# Side-chain substitutions in a minibinder against a plant EF1B domain

The target was the guanine nucleotide exchange domain-containing protein of the translation elongation factor EF1B beta/delta subunit, from Euphyllophyta.

Target sequence: MLLRAPAADDDDDSDVDLFGEETEEEKKAAEERAAKAKASTKKKESGKSSVLLDVKPWDDETDMVKLEEAVRSIKMEGLLWGASKLMPVGYGIKKLQIMMTIIDDLVSVDTLIEDHLCVEPANEYIQSCDIVAFNKI

Starting binder sequence: NKYLEKIFRRLLRIYKSIMKTFQKKKRRVRKRMFKMSEKDYEERERYERIFEEADMKSYRIMRLLRQKDESKIEEILRLLEEIVELIKQL

Predicted starting complex, target first:
Amino acid sequence: MLLRAPAADDDDDSDVDLFGEETEEEKKAAEERAAKAKASTKKKESGKSSVLLDVKPWDDETDMVKLEEAVRSIKMEGLLWGASKLMPVGYGIKKLQIMMTIIDDLVSVDTLIEDHLCVEPANEYIQSCDIVAFNKI
Amino acid sequence: NKYLEKIFRRLLRIYKSIMKTFQKKKRRVRKRMFKMSEKDYEERERYERIFEEADMKSYRIMRLLRQKDESKIEEILRLLEEIVELIKQL
Repeated sequence: MLLRAPAADDDDDSDVDLFGEETEEEKKAAEERAAKAKASTKKKESGKSSVLLDVKPWDDETDMVKLEEAVRSIKMEGLLWGASKLMPVGYGIKKLQIMMTIIDDLVSVDTLIEDHLCVEPANEYIQSCDIVAFNKI
Repeated sequence: NKYLEKIFRRLLRIYKSIMKTFQKKKRRVRKRMFKMSEKDYEERERYERIFEEADMKSYRIMRLLRQKDESKIEEILRLLEEIVELIKQL
């Protein structure tokens, strides 16, 4: 008898019903979760950075227009390309200096360089990328 | 000459592989250099000289590779070896 009363938690029947029955406590928990989520959302949204990249070609004959097109063709959540300019580096070679704004939690600059900028197809134009400046916004 | 073209394609692949290794190490070193204080001026300058030397050699190699000139192969190989030695110093 007493063992069977606890066995009424033979709740294999439907765990959904058990969750439904805890509605008042679930309401309080949901409100606390919502408040905490709002607080942590503010912390996440403050995690943006402005990054200046140097993008170097393979040589002085590399088409720098196509190089910039290859850079800008990379799209991902949390990445916004900004202004750019060509900078001489000697020996008739120019580099592309380009700004980007990133959401820190969504974009890894190392991953962007290693897995997107310095691999095919962009690697046809791009020899290497360097981080010149990294400023939290 | 098909034989020479094959040699220069292989040299280009070797060059690209070495430069990928160098650029990965360079980026890791630059992260350390961002953390260095003013006391570390000499070490920072040593790294910058290594970077400049490797970049200069890499552009020289690419100009030589474009010539596809058999007489330049020994210079290309020497420059590649020098870049490998620079990588070891990072």

All structures and binding outcomes described here were computed, and none was measured.

## Round 1: Y59W and R66K

Both substitutions lay in the binder's second helix, where Y59 rested against target I93 and R66 formed salt bridges with the target's loop residues D59 and E61. When they were applied together, predicted binding strengthened greatly, and the variant became the parent, the design on which further substitutions were made.

W59 reached target K56, V89, Y91 and I93 and hydrogen-bonded to the backbone of P57. K66 kept both salt bridges, and binder S58 gained a hydrogen bond to target Q127. The indole, with its broad face and NH donor, was the likelier source of the gain, although the round did not separate the substitutions.

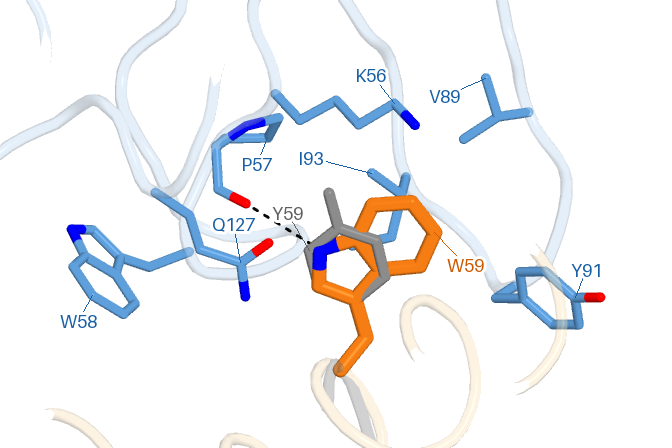
Y59W near target K56, P57, V89, Y91 and I93, with the old binder overlaid on the new pose (old side chain gray, new one orange, target residues blue). In every panel, a dashed line is a polar contact in that particular model; the discussion ignores those that don't recur across predictions.

## Round 2: Y15F, M56N and R63L

In the first helix, Y15 lay against target W58 and hydrogen-bonded to Q127. In the second, M56 contacted target Y91, and R63 hydrogen-bonded to that residue's backbone. By the model's reckoning, the triple variant was a much weaker binder than the parent, which was retained.

The binder shifted, leaving F15 and N56 only grazing target Q127 and Y91, respectively. L63 sat against target D60, Y91 and I93 but could donate no side-chain hydrogen bond. New contacts elsewhere evidently did not compensate, and no single substitution could be blamed.

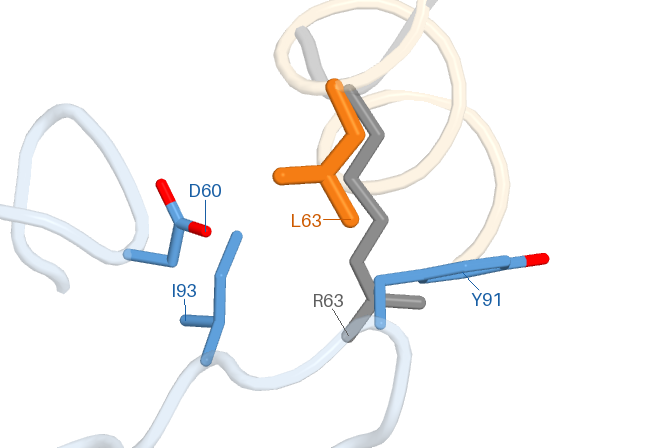
R63L beside target D60, Y91 and I93, with the old binder overlaid on the new pose.

## Round 3: F34L

Binder F34, in the first helix, touched I131 on a target strand. F34L had essentially no effect on predicted binding and was not kept. The smaller leucine made no lasting contact, which suggested that the ring contributed little in this parent.

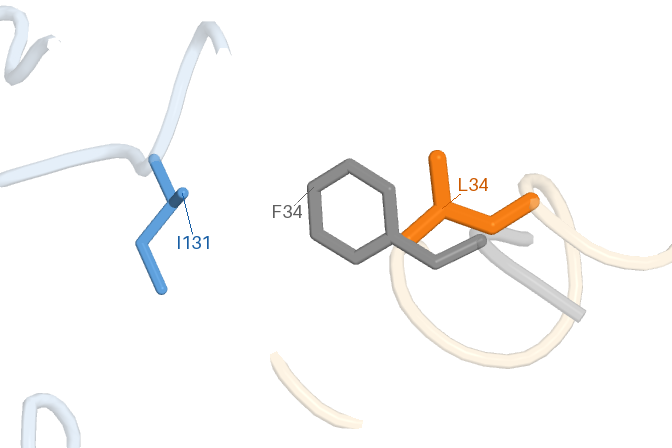
F34L near target I131.

## Round 4: R27K

From the first helix, binder R27 lay along I113 and E114 of a target helix and formed a salt bridge with E114. Incorporating R27K reduced predicted affinity, so arginine stayed.

Lysine preserved the salt bridge but lost the packing, and the pose moved. Charge alone was apparently insufficient here, where arginine's longer reach and flat guanidinium group could also cover target surface.

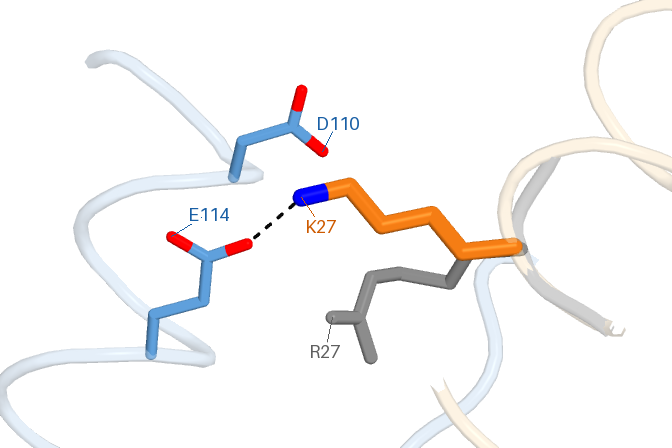
R27K with target D110 and E114, the old binder superimposed on the new pose.

## Round 5: D55N

Binder D55, in the second helix, paired with target K56 while lying close to the like-charged target D130. When D55N was applied, modelled binding weakened, and the parent stood.

Asparagine only brushed target K56 and Q127. Since the two side chains are nearly the same size, the salt bridge was probably worth more than any relief from repulsion by D130.

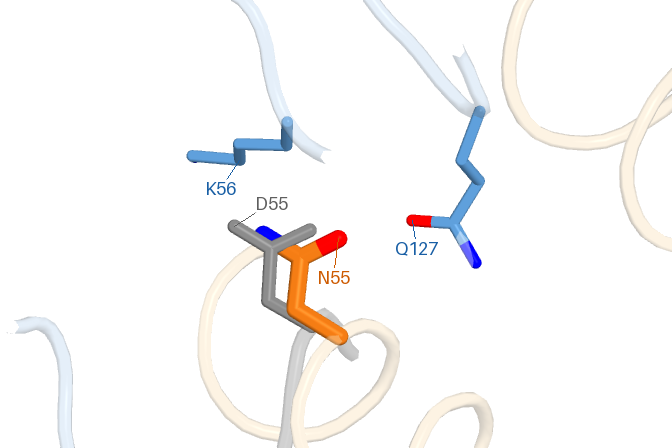
D55N beside target K56 and Q127.

## Round 6: K26D

Binder K26, in the first helix, faced the same charged pair, forming a salt bridge with target D130 while sitting near target K56. The model rated the K26D variant a far weaker binder than the parent, and it was dropped.

The reversal put a carboxylate next to target D130. Turning attraction into repulsion plausibly explained the loss, despite new packing between binder D55 and target K56.

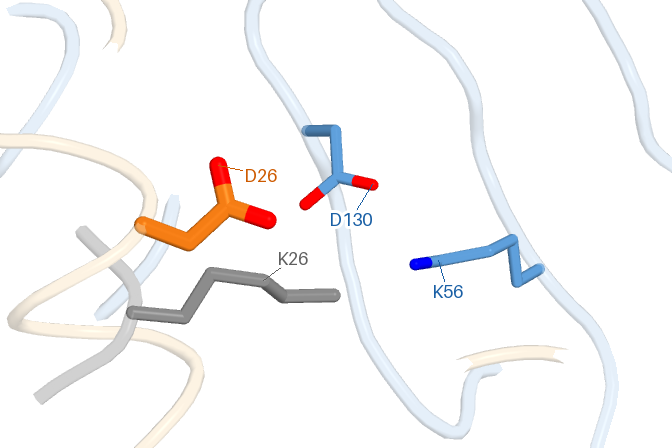
K26D with target K56 and D130.

## Round 7: E52R

Binder E52, in the second helix, had no persistent contact with the target. E52R left predicted binding about the same and was not adopted. Arginine found no partner either, so this charge reversal was probably too far from the target to matter.

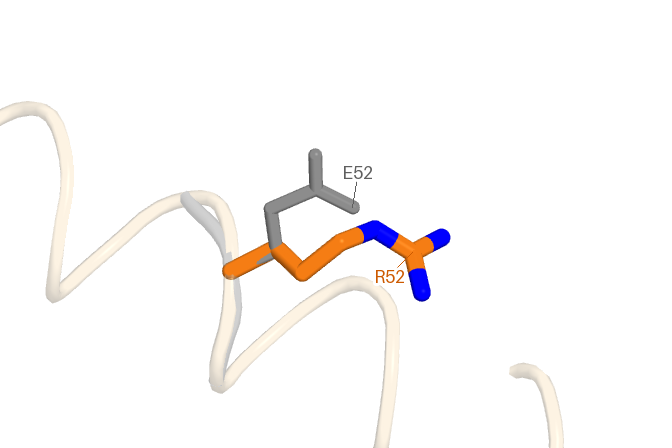
E52R, with the old binder overlaid on the new pose and no target residue near enough to draw.

## Round 8: K66E

Binder K66 lay against target D59 and formed salt bridges with both D59 and E61. Incorporating K66E sharply reduced computed affinity, and lysine was retained.

Glutamate placed a negative charge beside target D59, and the binder moved. The contacts of binder Y15 with target W58, S58 with Q127 and M62 with D59 were also lost. Repulsion from the acidic loop seemed to have unsettled the neighboring interface.

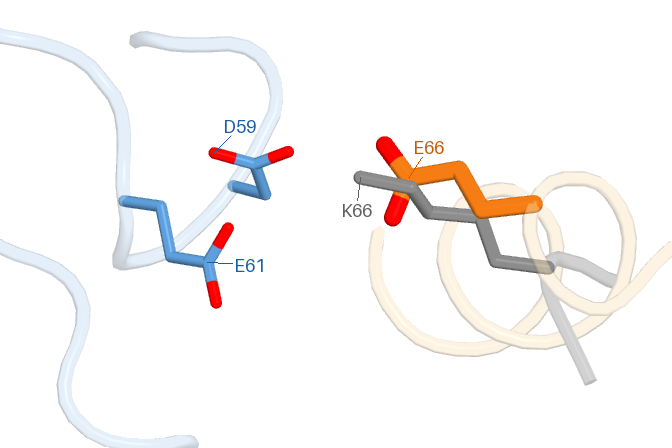
K66E beside target D59 and E61.

## Round 9: K31H

Binder K31, in the first helix, formed a salt bridge with D110 on the target helix. When K31H was applied, predicted binding strengthened, and the variant became the parent.

In a shifted pose, histidine both hydrogen-bonded to target D110 and packed against it. A compact, less flexible ring may have fitted this spot better than lysine, even without the salt bridge.

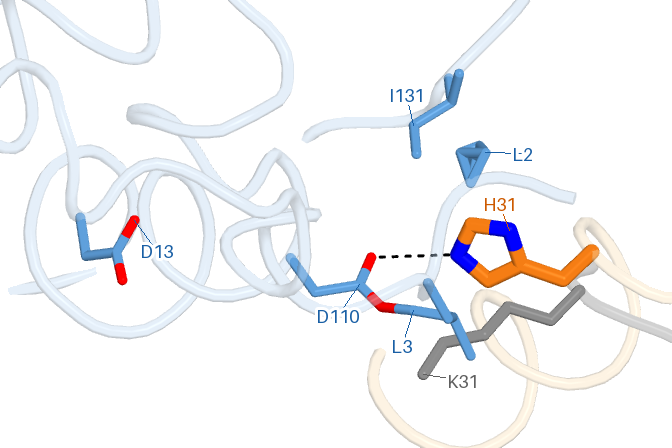
K31H with target D110, I131, L2, L3 and D13.

## Round 10: Y15L

Binder Y15 still contacted target W58 and hydrogen-bonded to Q127. By the model's reckoning, the Y15L variant was a stronger binder than the parent, and it was carried forward.

Leucine kept the W58 contact and gave up the hydrogen bond. As the pose adjusted, binder M19 reached target W58 and Q127 and binder K16 paired with target E120, while binder R27 left target I113. Removing the ring may have let the helix settle differently. The tyrosine's hydroxyl was evidently dispensable, so its loss was an unconvincing explanation for round 2.

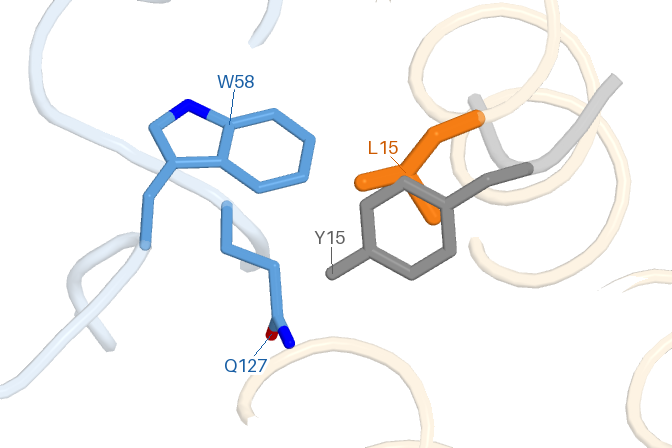
Y15L near target W58 and Q127.

## Round 11: M56E

Binder M56 rested against Y91 in a target loop. M56E made no appreciable difference to predicted binding, and the parent kept its methionine. Glutamate maintained the contact, suggesting that Y91 needed only a side chain long enough to lean on.

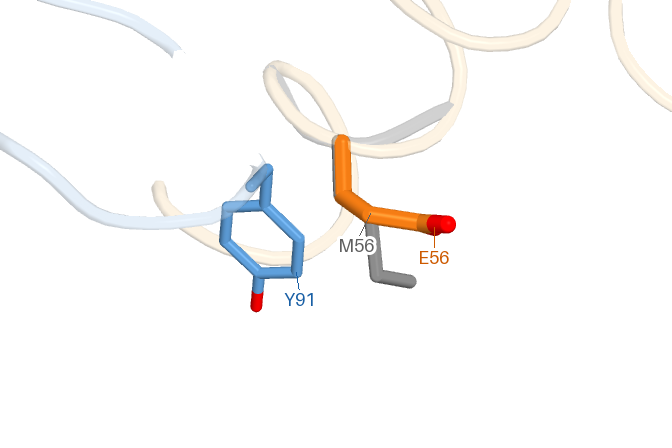
M56E beside target Y91.

## Round 12: R10K, K26R and E74K

Binder R10, in the first helix, and E74, in the third, had no stable target contacts, whereas K26 packed and paired with target D130. Incorporating all three substitutions boosted predicted affinity, giving a new parent.

K10 and K74 stayed clear of the target. R26 kept the D130 contacts and added hydrogen bonds to target S128 and the backbone of C129, although it lay near the positive K56. The pose shifted, bringing binder R27 onto target I113 and I131 and binder F34 onto V132, while L15 and M19 left target W58 and binder K16 lost E120. Arginine's additional donors offered the likeliest explanation, but K26R was never tested alone.

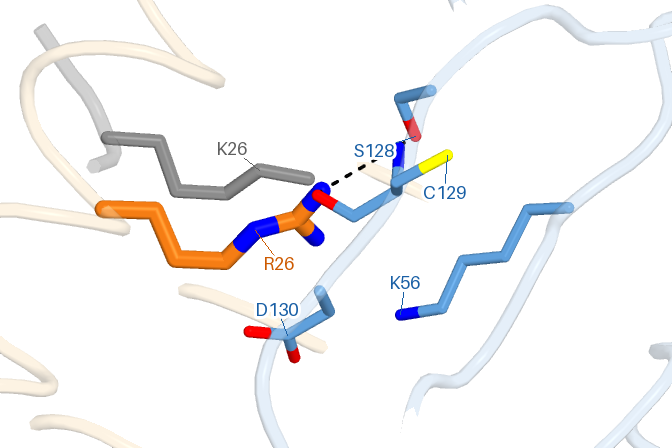
K26R with target K56, S128, C129 and D130.

## Round 13: R27K, D55Q and R63Y

Binder R27 now spanned target D110, I113, E114 and I131, forming salt bridges with both acids. Binder D55 paired with target K56, and R63 paired with target D60 while packing and hydrogen-bonding to Y91. When the three substitutions were applied, modelled binding weakened greatly, and none was kept.

In the altered pose, K27 held only target E114. Q55 exchanged its salt bridge for hydrogen bonds to target Q127 and S128, and Y63 had no lasting contact. The losses at 27 and 55 echoed rounds 4 and 5, though each substitution's share remained unknown.

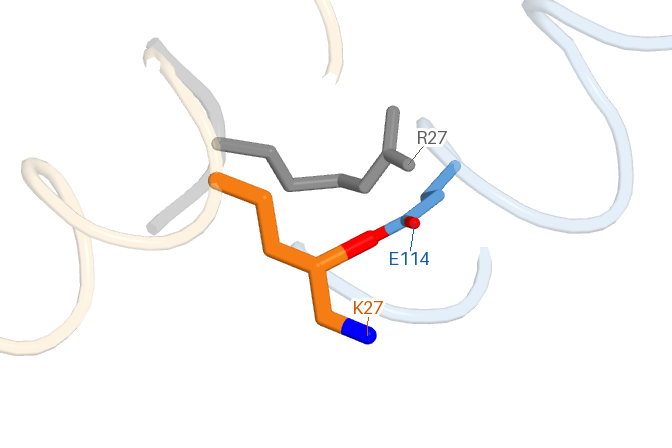
R27K near target E114, with the old binder overlaid on the new pose.

## Round 14: M56Q and M62N

In the second helix, M56 touched target G90 and Y91, and M62 lay against target W58. The model judged the double variant a weaker binder than the parent, which remained in place.

The binder moved, with Q56 keeping target Y91 and hydrogen-bonding to the backbone of V89. N62 traded packing on target W58 for a hydrogen bond to its backbone. Because position 56 had tolerated glutamate, the lost nonpolar contact at 62 was the more likely cause, though it was not isolated.

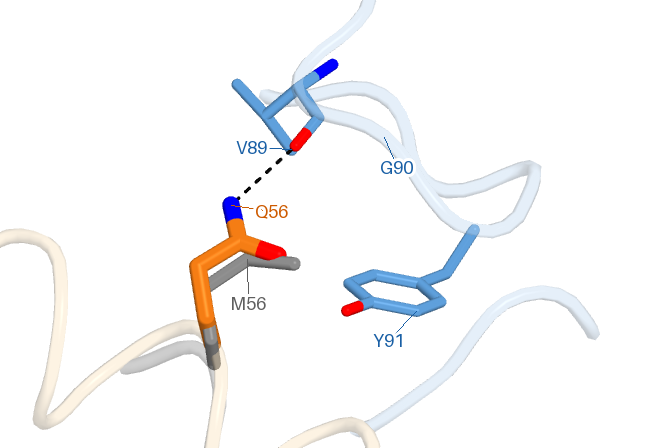
M56Q beside target V89, G90 and Y91.

## Round 15: Q23L and K24R

In the first helix, Q23 contacted target S128 and hydrogen-bonded to the backbone of C129, while K24 only skimmed target E114. Together, Q23L and K24R weakened predicted binding substantially and were discarded.

L23 kept the S128 contact without the hydrogen bond, and R24 gained a salt bridge to target E114. The pose shifted, costing binder R26 its bond to target S128 and binder R27 its packing on E114 and I131, despite gains around target W58 and D59. Leucine may have left a backbone group unsatisfied, or R24 may have competed with R27.

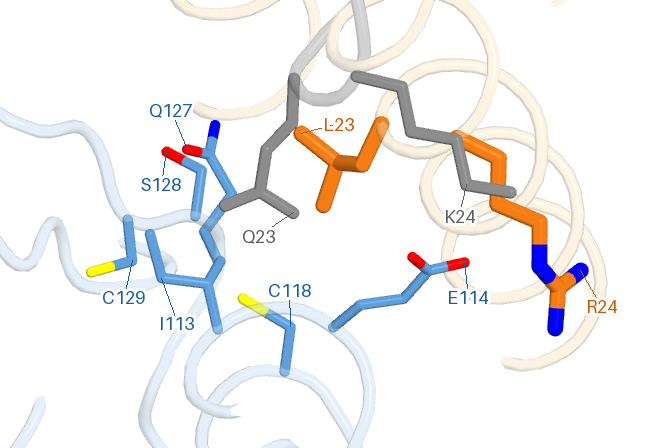
Q23L and K24R near target I113, E114, S128 and C129.

## Round 16: W59F

Binder W59 packed against target K56, V89 and I93 and hydrogen-bonded to the backbone of P57. Incorporating W59F lowered predicted affinity, so tryptophan stayed.

In a shifted pose, phenylalanine touched target W58, V89 and I93 but lost K56 and the hydrogen bond. Consistent with round 1, the site appeared to reward the indole's size and NH group beyond aromatic character alone.

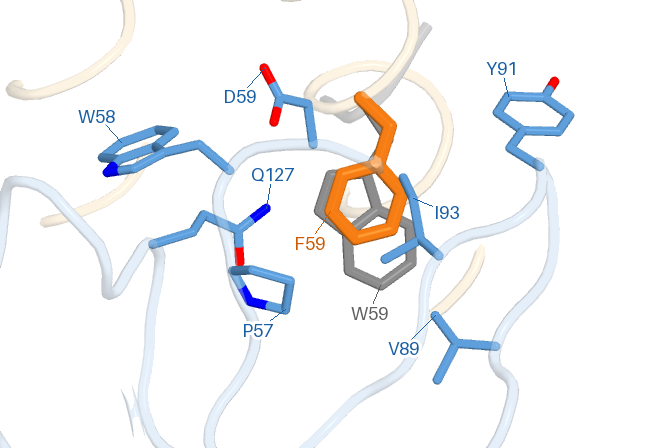
W59F among target P57, W58, V89, Y91 and I93.

## Round 17: R26N, M56K and R60V

Binder R26 engaged target S128, C129 and D130. In the second helix, M56 touched target G90 and Y91, and R60 also lay against Y91. When these substitutions were applied, computed binding fell steeply, and the parent was retained.

N26 made only a hydrogen bond to target D130, K56 of the binder still touched target Y91, and V60 made no steady contact. Binder F34 also left target A133 and F134. Losing the positive charge at 26 fitted the earlier results there, but the other substitutions may have contributed.

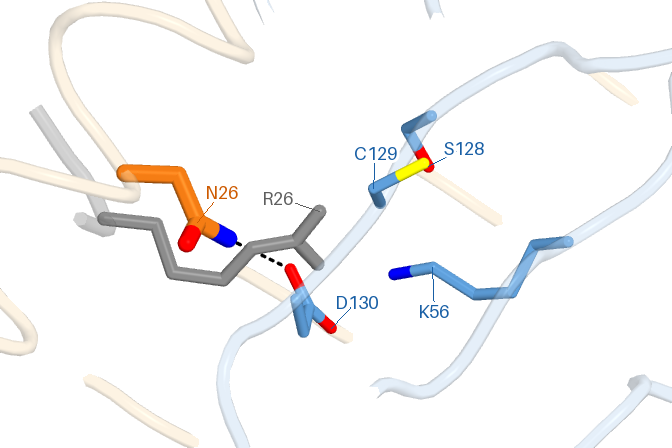
R26N with target K56, S128, C129 and D130.

## What the predictions favor

The best design came from round 12 and carried R10K, Y15L, K26R, K31H, Y59W, R66K and E74K. It was predicted to bind far better than the starting design, with a confidently modelled interface.

Final binder sequence: NKYLEKIFRKLLRILKSIMKTFQKKRRRVRHRMFKMSEKDYEERERYERIFEEADMKSWRIMRLLKQKDESKIKEILRLLEEIVELIKQL

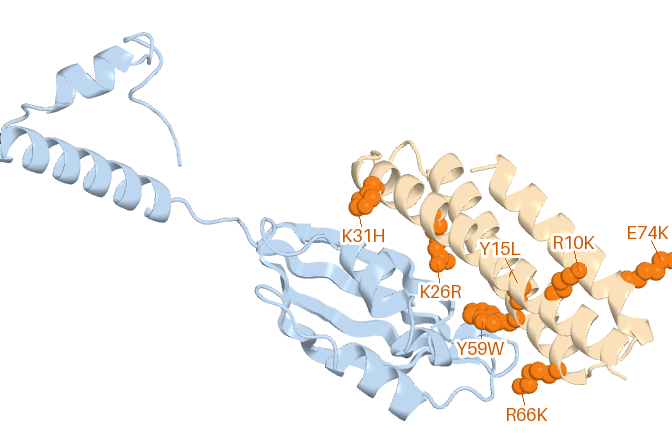
The final complex, with the target in pale blue, the binder in pale orange and side chains that differ from the start as orange spheres.

On the binder's first helix, the predictions favored arginine at 26 for target D130 and the adjoining strand, and arginine at 27 for target D110, I113 and E114. Histidine at 31 suited target D110, and leucine was preferred to tyrosine at 15. Glutamine at 23 bonded to the target's C129 backbone, though its value was not tested alone.

On the second helix, they favored tryptophan at 59 against target K56, V89, I93 and the P57 backbone, aspartate at 55 opposite target K56, and a positive residue at 66 for target D59 and E61. Combined substitutions gave weaker support for methionine at 62 against target W58 and arginine at 63 for target D60 and Y91. Positions 34, 52 and 56 tolerated the single substitutions tried.

The changes to avoid, on these predictions, were acids at 26 or 66, neutral amides at 55, lysine at 27 and a smaller ring at 59. The modelled interface generally did best with side chains that combined a suitable charge or hydrogen bond with close packing.